# A minibinder against a reactive intermediate/imine deaminase

The target is reactive intermediate/imine deaminase from a Planctomycetota bacterium.

Target sequence: MSSCSSPSTSPTHRPAGNALGPYSASVTAGNTTYVSGQVSPHADFATEVRGTIAKVKAQLARAGLTLADVVAATVYLTDIGNYGAFNEIYQAEFPAPYPARACVAVKQLPANARVEIMVTATR

Starting binder: QPFEFEPDLNNPDESVDQLMDAAIEFIKENGLNISPFADELVKILAEAPADGEGLITQAEILEFVARAQEFLAEAVERARNGEDDDDHHHHH

Folding the sequences together gives this model.
Amino acid sequence: MSSCSSPSTSPTHRPAGNALGPYSASVTAGNTTYVSGQVSPHADFATEVRGTIAKVKAQLARAGLTLADVVAATVYLTDIGNYGAFNEIYQAEFPAPYPARACVAVKQLPANARVEIMVTATR
Amino acid sequence: QPFEFEPDLNNPDESVDQLMDAAIEFIKENGLNISPFADELVKILAEAPADGEGLITQAEILEFVARAQEFLAEAVERARNGEDDDDHHHHH
């Protein structure tokens, strides 16, 4: 059994400068970075989606990563009827090949958001 | 009316979040396009933390703020002159 661990350091927790609750902005464990769900509420849905993705990009950039490094995305919408509009913006922002993804409708999101995106990235 | 932001130099890495929130609010208030700003951010940071150990440094956040101010000032000027190109066709 070869269980040698090259890095002996604990995971890197990046503090959230504007947290809405008790969570890290992201956590890097080994070569994997978990980005907490991002929201950017706005009256215009497309603007909200772009702002949310922009905040995801910013969190990845704190870790030296880009959307190309994302391997999994979880998308929360408050209205599944927005799925098509969401996908148009998402596919314009994310490079192919696309991450593994779930997109689900939920009753409510923090800060009255209509979109929340949580991603996992690796390099 | 210019974009202004003072980072917490004792916490430069988490200041990225506060800078990003402030920039997004400025962008919304001025009717600008967020995606080009986010792409500029990614560009600047991707060149800095070479070996994967580093958090965003004091020098990096200061450079980041300066670049954000310059980018947003130019974006406001273009929008004032009717030259802002968010998602439309652009000949040139």

All structures and outcomes here are predictions from a structural model, and none has been measured.

## Helix 2 and the following loop

The first candidate, I34L with L41F, is predicted to be a far worse binder. In the starting design, I34 rests against target R50 and L41 against target A58. The variant cannot be placed on the target with confidence, so neither substitution can be singled out.

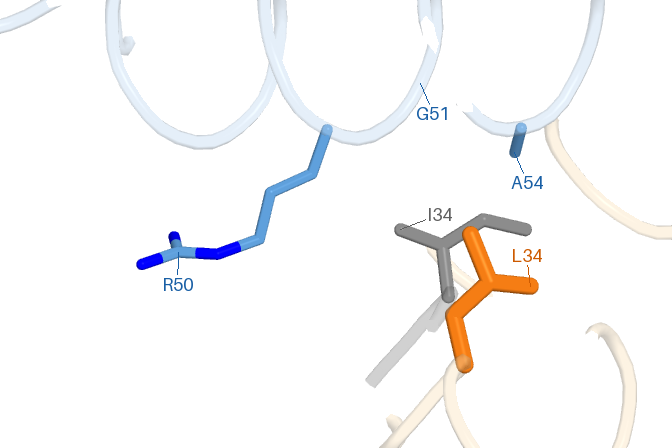
I34L, overlaid on the earlier pose near target R50, G51 and A54, with the old side chain gray, the new one orange and target residues blue. Here and below, any dashes link polar atoms that lie close in one sampled model; the text counts only contacts that most of the models share.

The P49N/L55N variant is predicted to bind more strongly than the starting design. Neither loop asparagine makes a steady contact, and L55 only grazed target T12 and R14. Any benefit may be indirect: binder E25 gains a salt bridge to target K55 as D21 loses one, and I34 reaches target T47. This becomes the parent sequence.

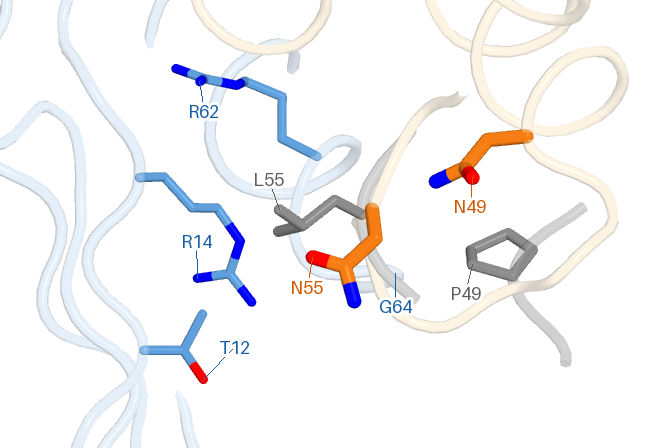
P49N and L55N with target T12, R14, R62 and G64.

## Helix 1 and positions 34 and 38

With Q18D and E25L, the predicted interaction is essentially unaffected. D18 still lies against target G17, but hydrogen-bonds to target N18 instead. Leucine cannot keep E25's salt bridge to target K55, but binder D21 takes it over, which may explain the even result. The parent stays.

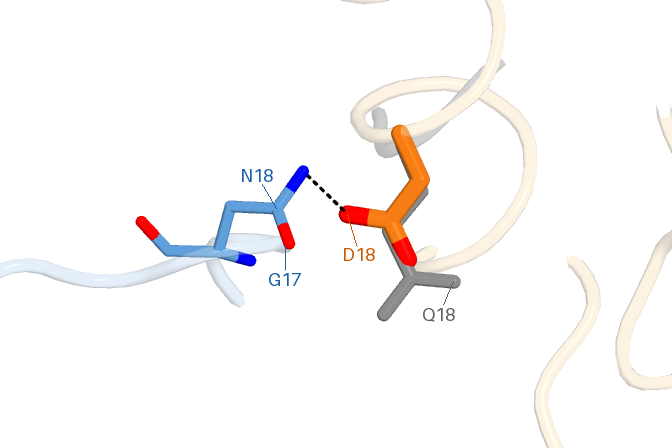
Q18D with target G17 and N18.

The binder bearing E14Q and I34K is expected to stick far worse than the parent. E14 lay against target P15, and I34 against target T47, R50 and G51. No reliable pose emerges, though a lysine beside that arginine could plausibly be repelled.

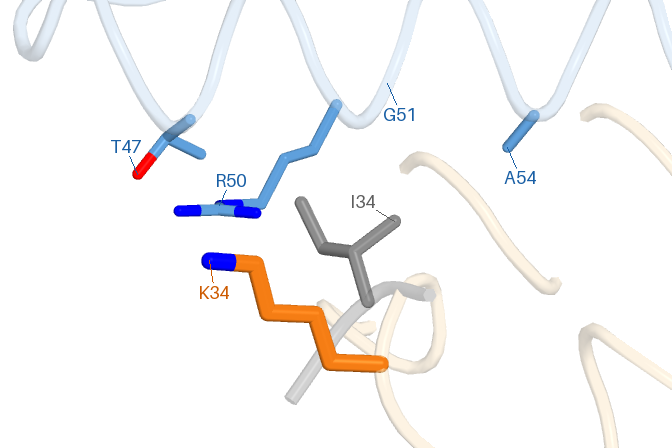
I34K, overlaid on the earlier pose near target T47, R50, G51 and A54.

D17I with K28S is modelled as a worse binder. D17 hydrogen-bonded to target Q59 and the G17 backbone and formed a salt bridge with target R62, none of which an isoleucine side chain can do. S28 loses the lysine's contacts with target S40, P41, H42 and T47. The binder adopts a different pose, with I17 against target R50 and G51.

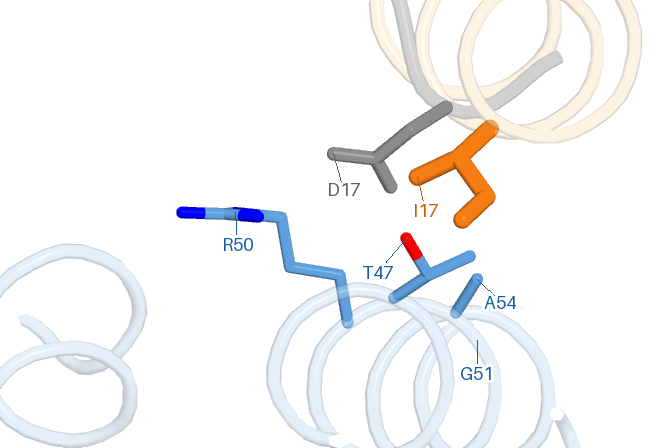
D17I, with the old binder overlaid on the new pose, near target T47, R50, G51 and A54.

The D17Y/D21E variant is predicted to bind far less strongly than the parent. Tyrosine puts a bulky, uncharged ring into D17's polar network, while glutamate lengthens the side chain that hydrogen-bonded to target N18. Either could be disruptive, and the model finds no convincing placement.

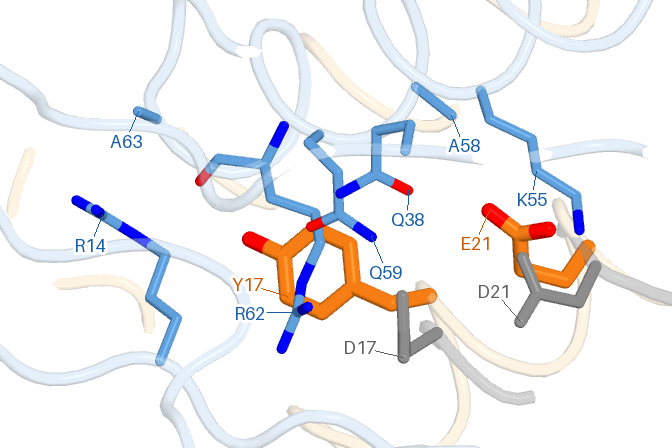
D17Y and D21E, overlaid on the earlier pose near target residues including K55, Q59 and R62.

The modelled interaction suffers greatly with D13Y and A38F. Y13 keeps its contact with target P15 but loses the backbone hydrogen bond to target R62. F38 touches target G51 as well as A54, yet binder E25 loses its salt bridge. The rings may be disturbing how the helices sit.

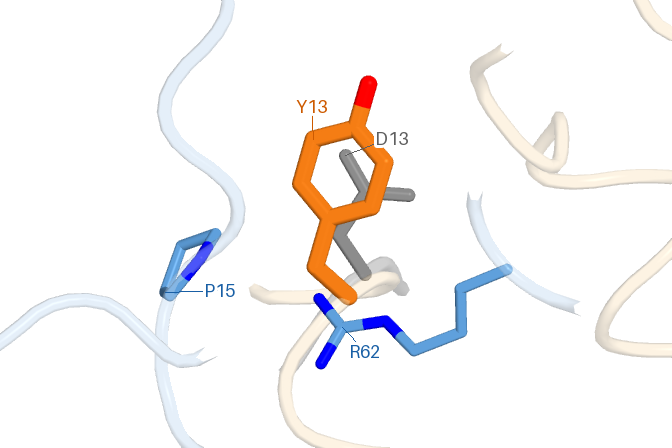
D13Y with target P15 and R62.

A candidate carrying E25S and I34F is predicted to hold on less well than the parent. Binder D21 again replaces E25 at target K55, an exchange tolerated earlier, so suspicion falls on F34. It keeps target R50 and G51 but loses T47, perhaps because a flat ring fits less well than branched isoleucine.

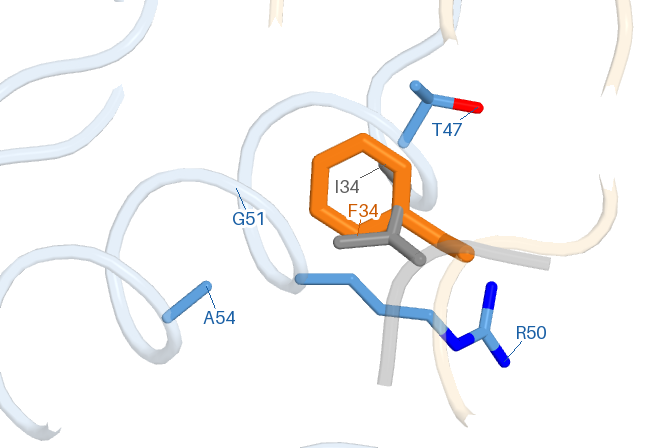
I34F with target T47, R50, G51 and A54.

E14Q with K28M is expected to give a better binder. Q14 lies on target P15 just as the glutamate did. M28 gives up hydrogen bonds to target S40 and P41, keeps H42 and T47, and adds G51, suggesting that a long nonpolar chain suits this patch. Both substitutions enter the parent sequence. Since Q14 is acceptable here, I34K looks the likelier cause of the E14Q/I34K result.

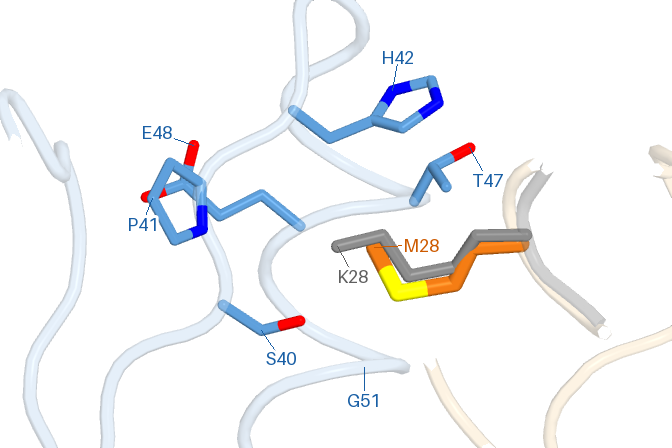
K28M with target S40, P41, H42, T47, E48 and G51.

## Around target K57, R62 and the N-terminal segment

The D39Q/G52Y variant is computed to bind far more weakly than the new parent. Q39 loses the salt bridge to target K57. G52 only skimmed target R14 and R62 to G64, and tyrosine finds no steady contact in its place. Binder D13, Q14 and V16 also lose packing, so the ring may be displacing helix 1.

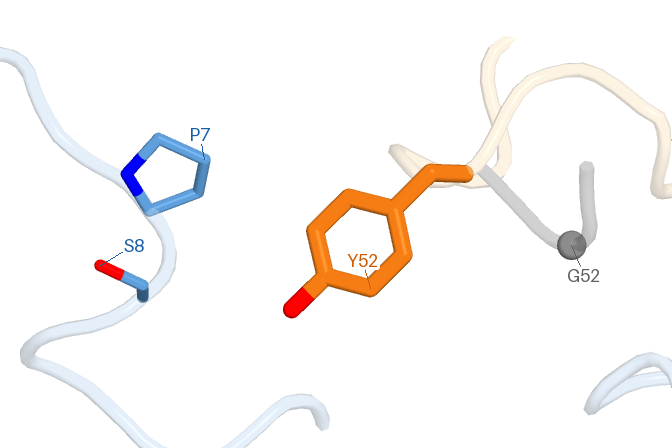
G52Y, with the old binder overlaid on the new pose, near target P7 and S8.

The predicted interaction deteriorates sharply with V42H and G52H. Where the valine touched target K57, histidine also reaches A61 and T66 and hydrogen-bonds to the L65 backbone. H52 merely brushes target A63 and G64. The added contacts do not explain the decline; possibly the loop needs glycine's small size or flexibility.

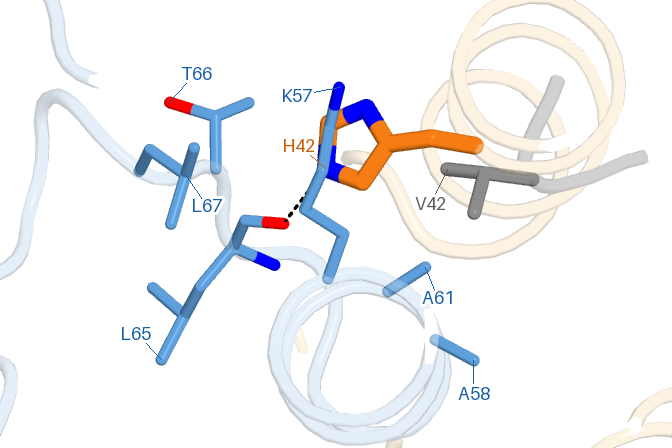
V42H with target K57, A58, A61, L65, T66 and L67.

With D17L and L45I, the binder is expected to stick much worse than the parent. L17 still packs against target A16 and G17, but the hydrogen bonds and the salt bridge to target R62 are gone. I45 loses target A61, and the start of helix 1 loses packing too. Every replacement of D17 so far has fared poorly, though always alongside another substitution.

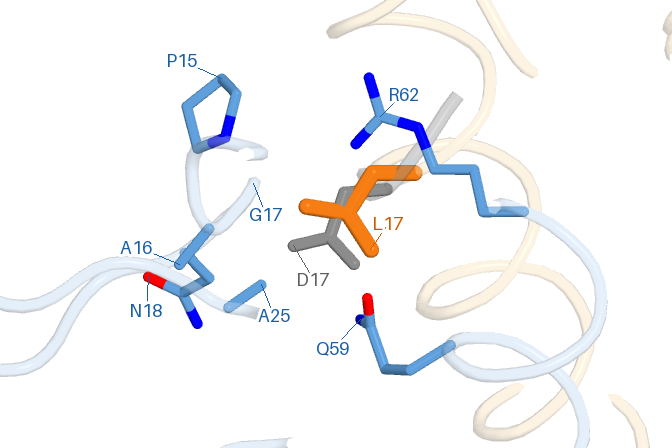
D17L with target residues including G17, Q59 and R62.

D21S with V42M is predicted to be a worse binder. Serine loses the hydrogen bond to target N18, while M42 spreads from target K57 onto A58 and A61. Binder A38 loses its packing on target A54. The wider nonpolar contact apparently does not make up for these losses.

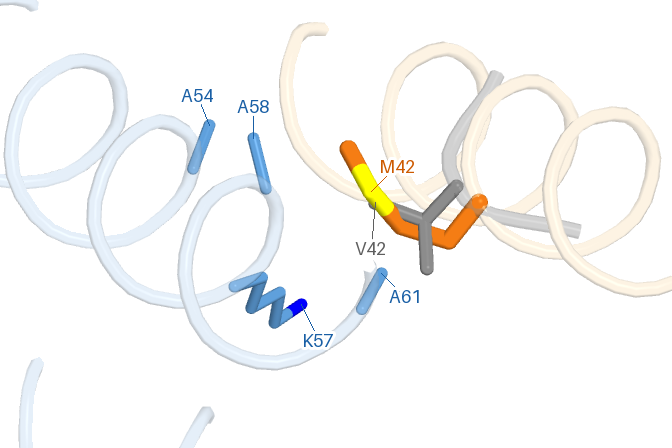
V42M with target A54, K57, A58 and A61.

The N33T/N55F variant is expected to bind more strongly than the parent. Position 33 has no steady target contact before or after. F55, however, packs against target T12, R14 and P15, where asparagine held nothing and the original leucine barely reached. That ring is the likelier source of the gain, and salt bridges also form from binder D13 and D21 to target R62 and K55, respectively. Both substitutions are carried forward.

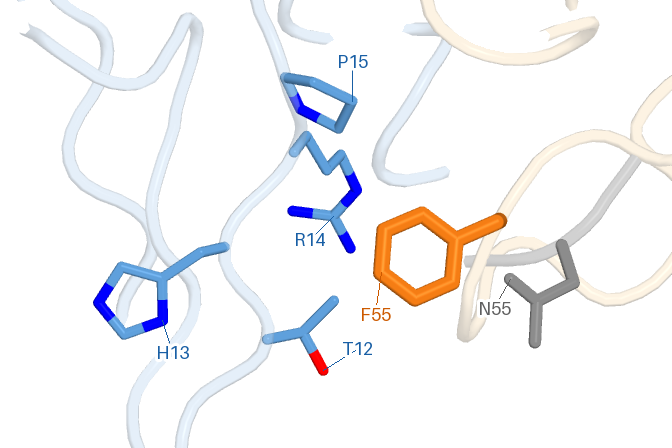
N55F with target T12, H13, R14 and P15.

## The surface at target A54 and A58

The computed interaction suffers badly with E4Q and A38F. Position 4 makes no steady contact either way. A38 only grazed target A54, whereas F38 packs on A54 and A58, but binder V42 and L45 lose A58 and F55 loses target P15. The ring may be wedging the helices apart.

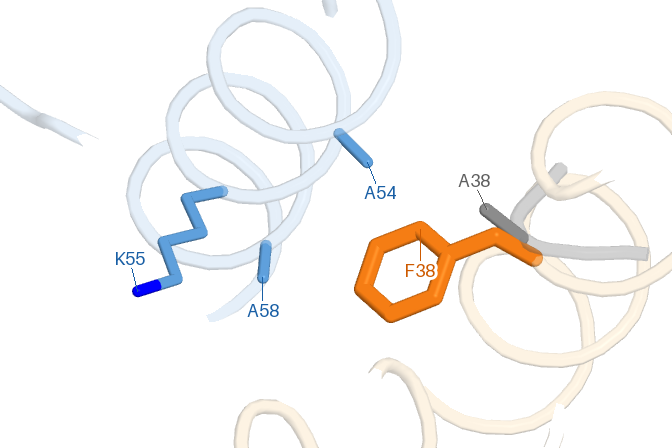
A38F with target A54, K55 and A58.

The binder bearing P7A and M20F is predicted to stick far worse than the parent. Neither residue at position 7 steadily touches the target, although proline could matter to the fold. F20 meets target A58 as methionine did, but binder V42 and L45 lose it, and N49 loses a hydrogen bond to the target A61 backbone. A rigid ring may crowd this shared surface.

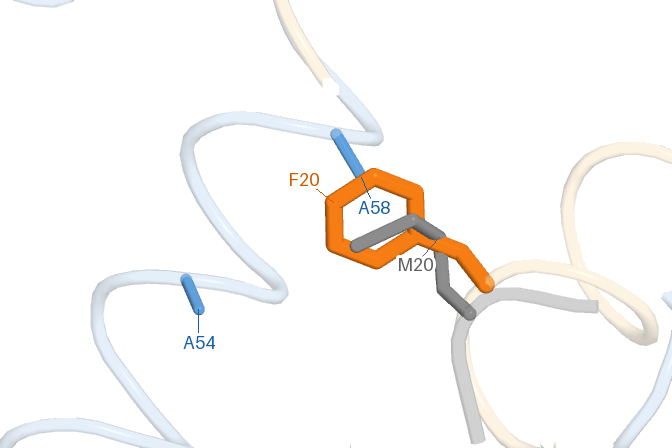
M20F with target A54 and A58.

A38F with L41V is modelled as a far worse binder. Position 41 has no steady contact as leucine or valine. F38 now covers target A54, K57 and A58, but binder S35 loses its hydrogen bond to target E93, and V42 loses target K57. A38F has fared badly with three different partners, which suggests that this position should stay small.

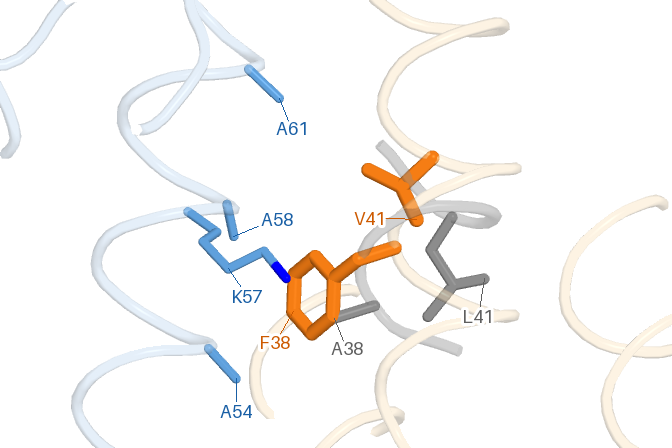
A38F and L41V, with the old binder overlaid on the new pose, near target A54, K57, A58 and A61.

## What this target wants

The best design combines E14Q, K28M, N33T, P49N and L55F. It has a confidently modelled interface and is predicted to bind far better than the start.

Final binder: QPFEFEPDLNNPDQSVDQLMDAAIEFIMENGLTISPFADELVKILAEANADGEGFITQAEILEFVARAQEFLAEAVERARNGEDDDDHHHHH

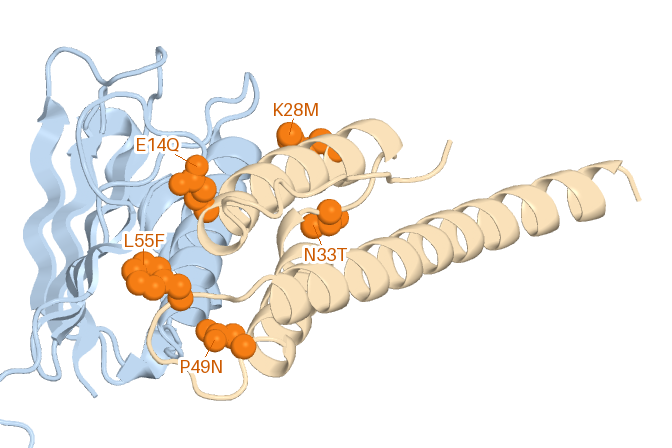
The final complex, with the target pale blue, the binder pale orange and side chains that differ from the start as orange spheres.

On helix 1, the predictions favor aspartates at 13, 17 and 21. D13 and D17 pair with target R62, D17 also bonds to target G17 and Q59, and D21 engages target N18 and K55. Positions 18 and 25 appear more forgiving.

The target helix from T47 to A61 seems best matched by aliphatic side chains: M20, I24, M28, I34, V42 and L45, with a small A38 among them. Binder S35 and D39 add polar links to target E93 and K57. In the loop, the predictions favor N49 bonding to the backbone of target A61 and R62, glycine at 52, and an aromatic ring at 55 against target T12, R14 and P15.

Although these readings rest on paired substitutions, the model argues against removing the charge at 17, putting a positive charge at 34, and placing rings at 20, 34, 38 or 52. A larger side chain often gains contacts of its own while its neighbors lose theirs.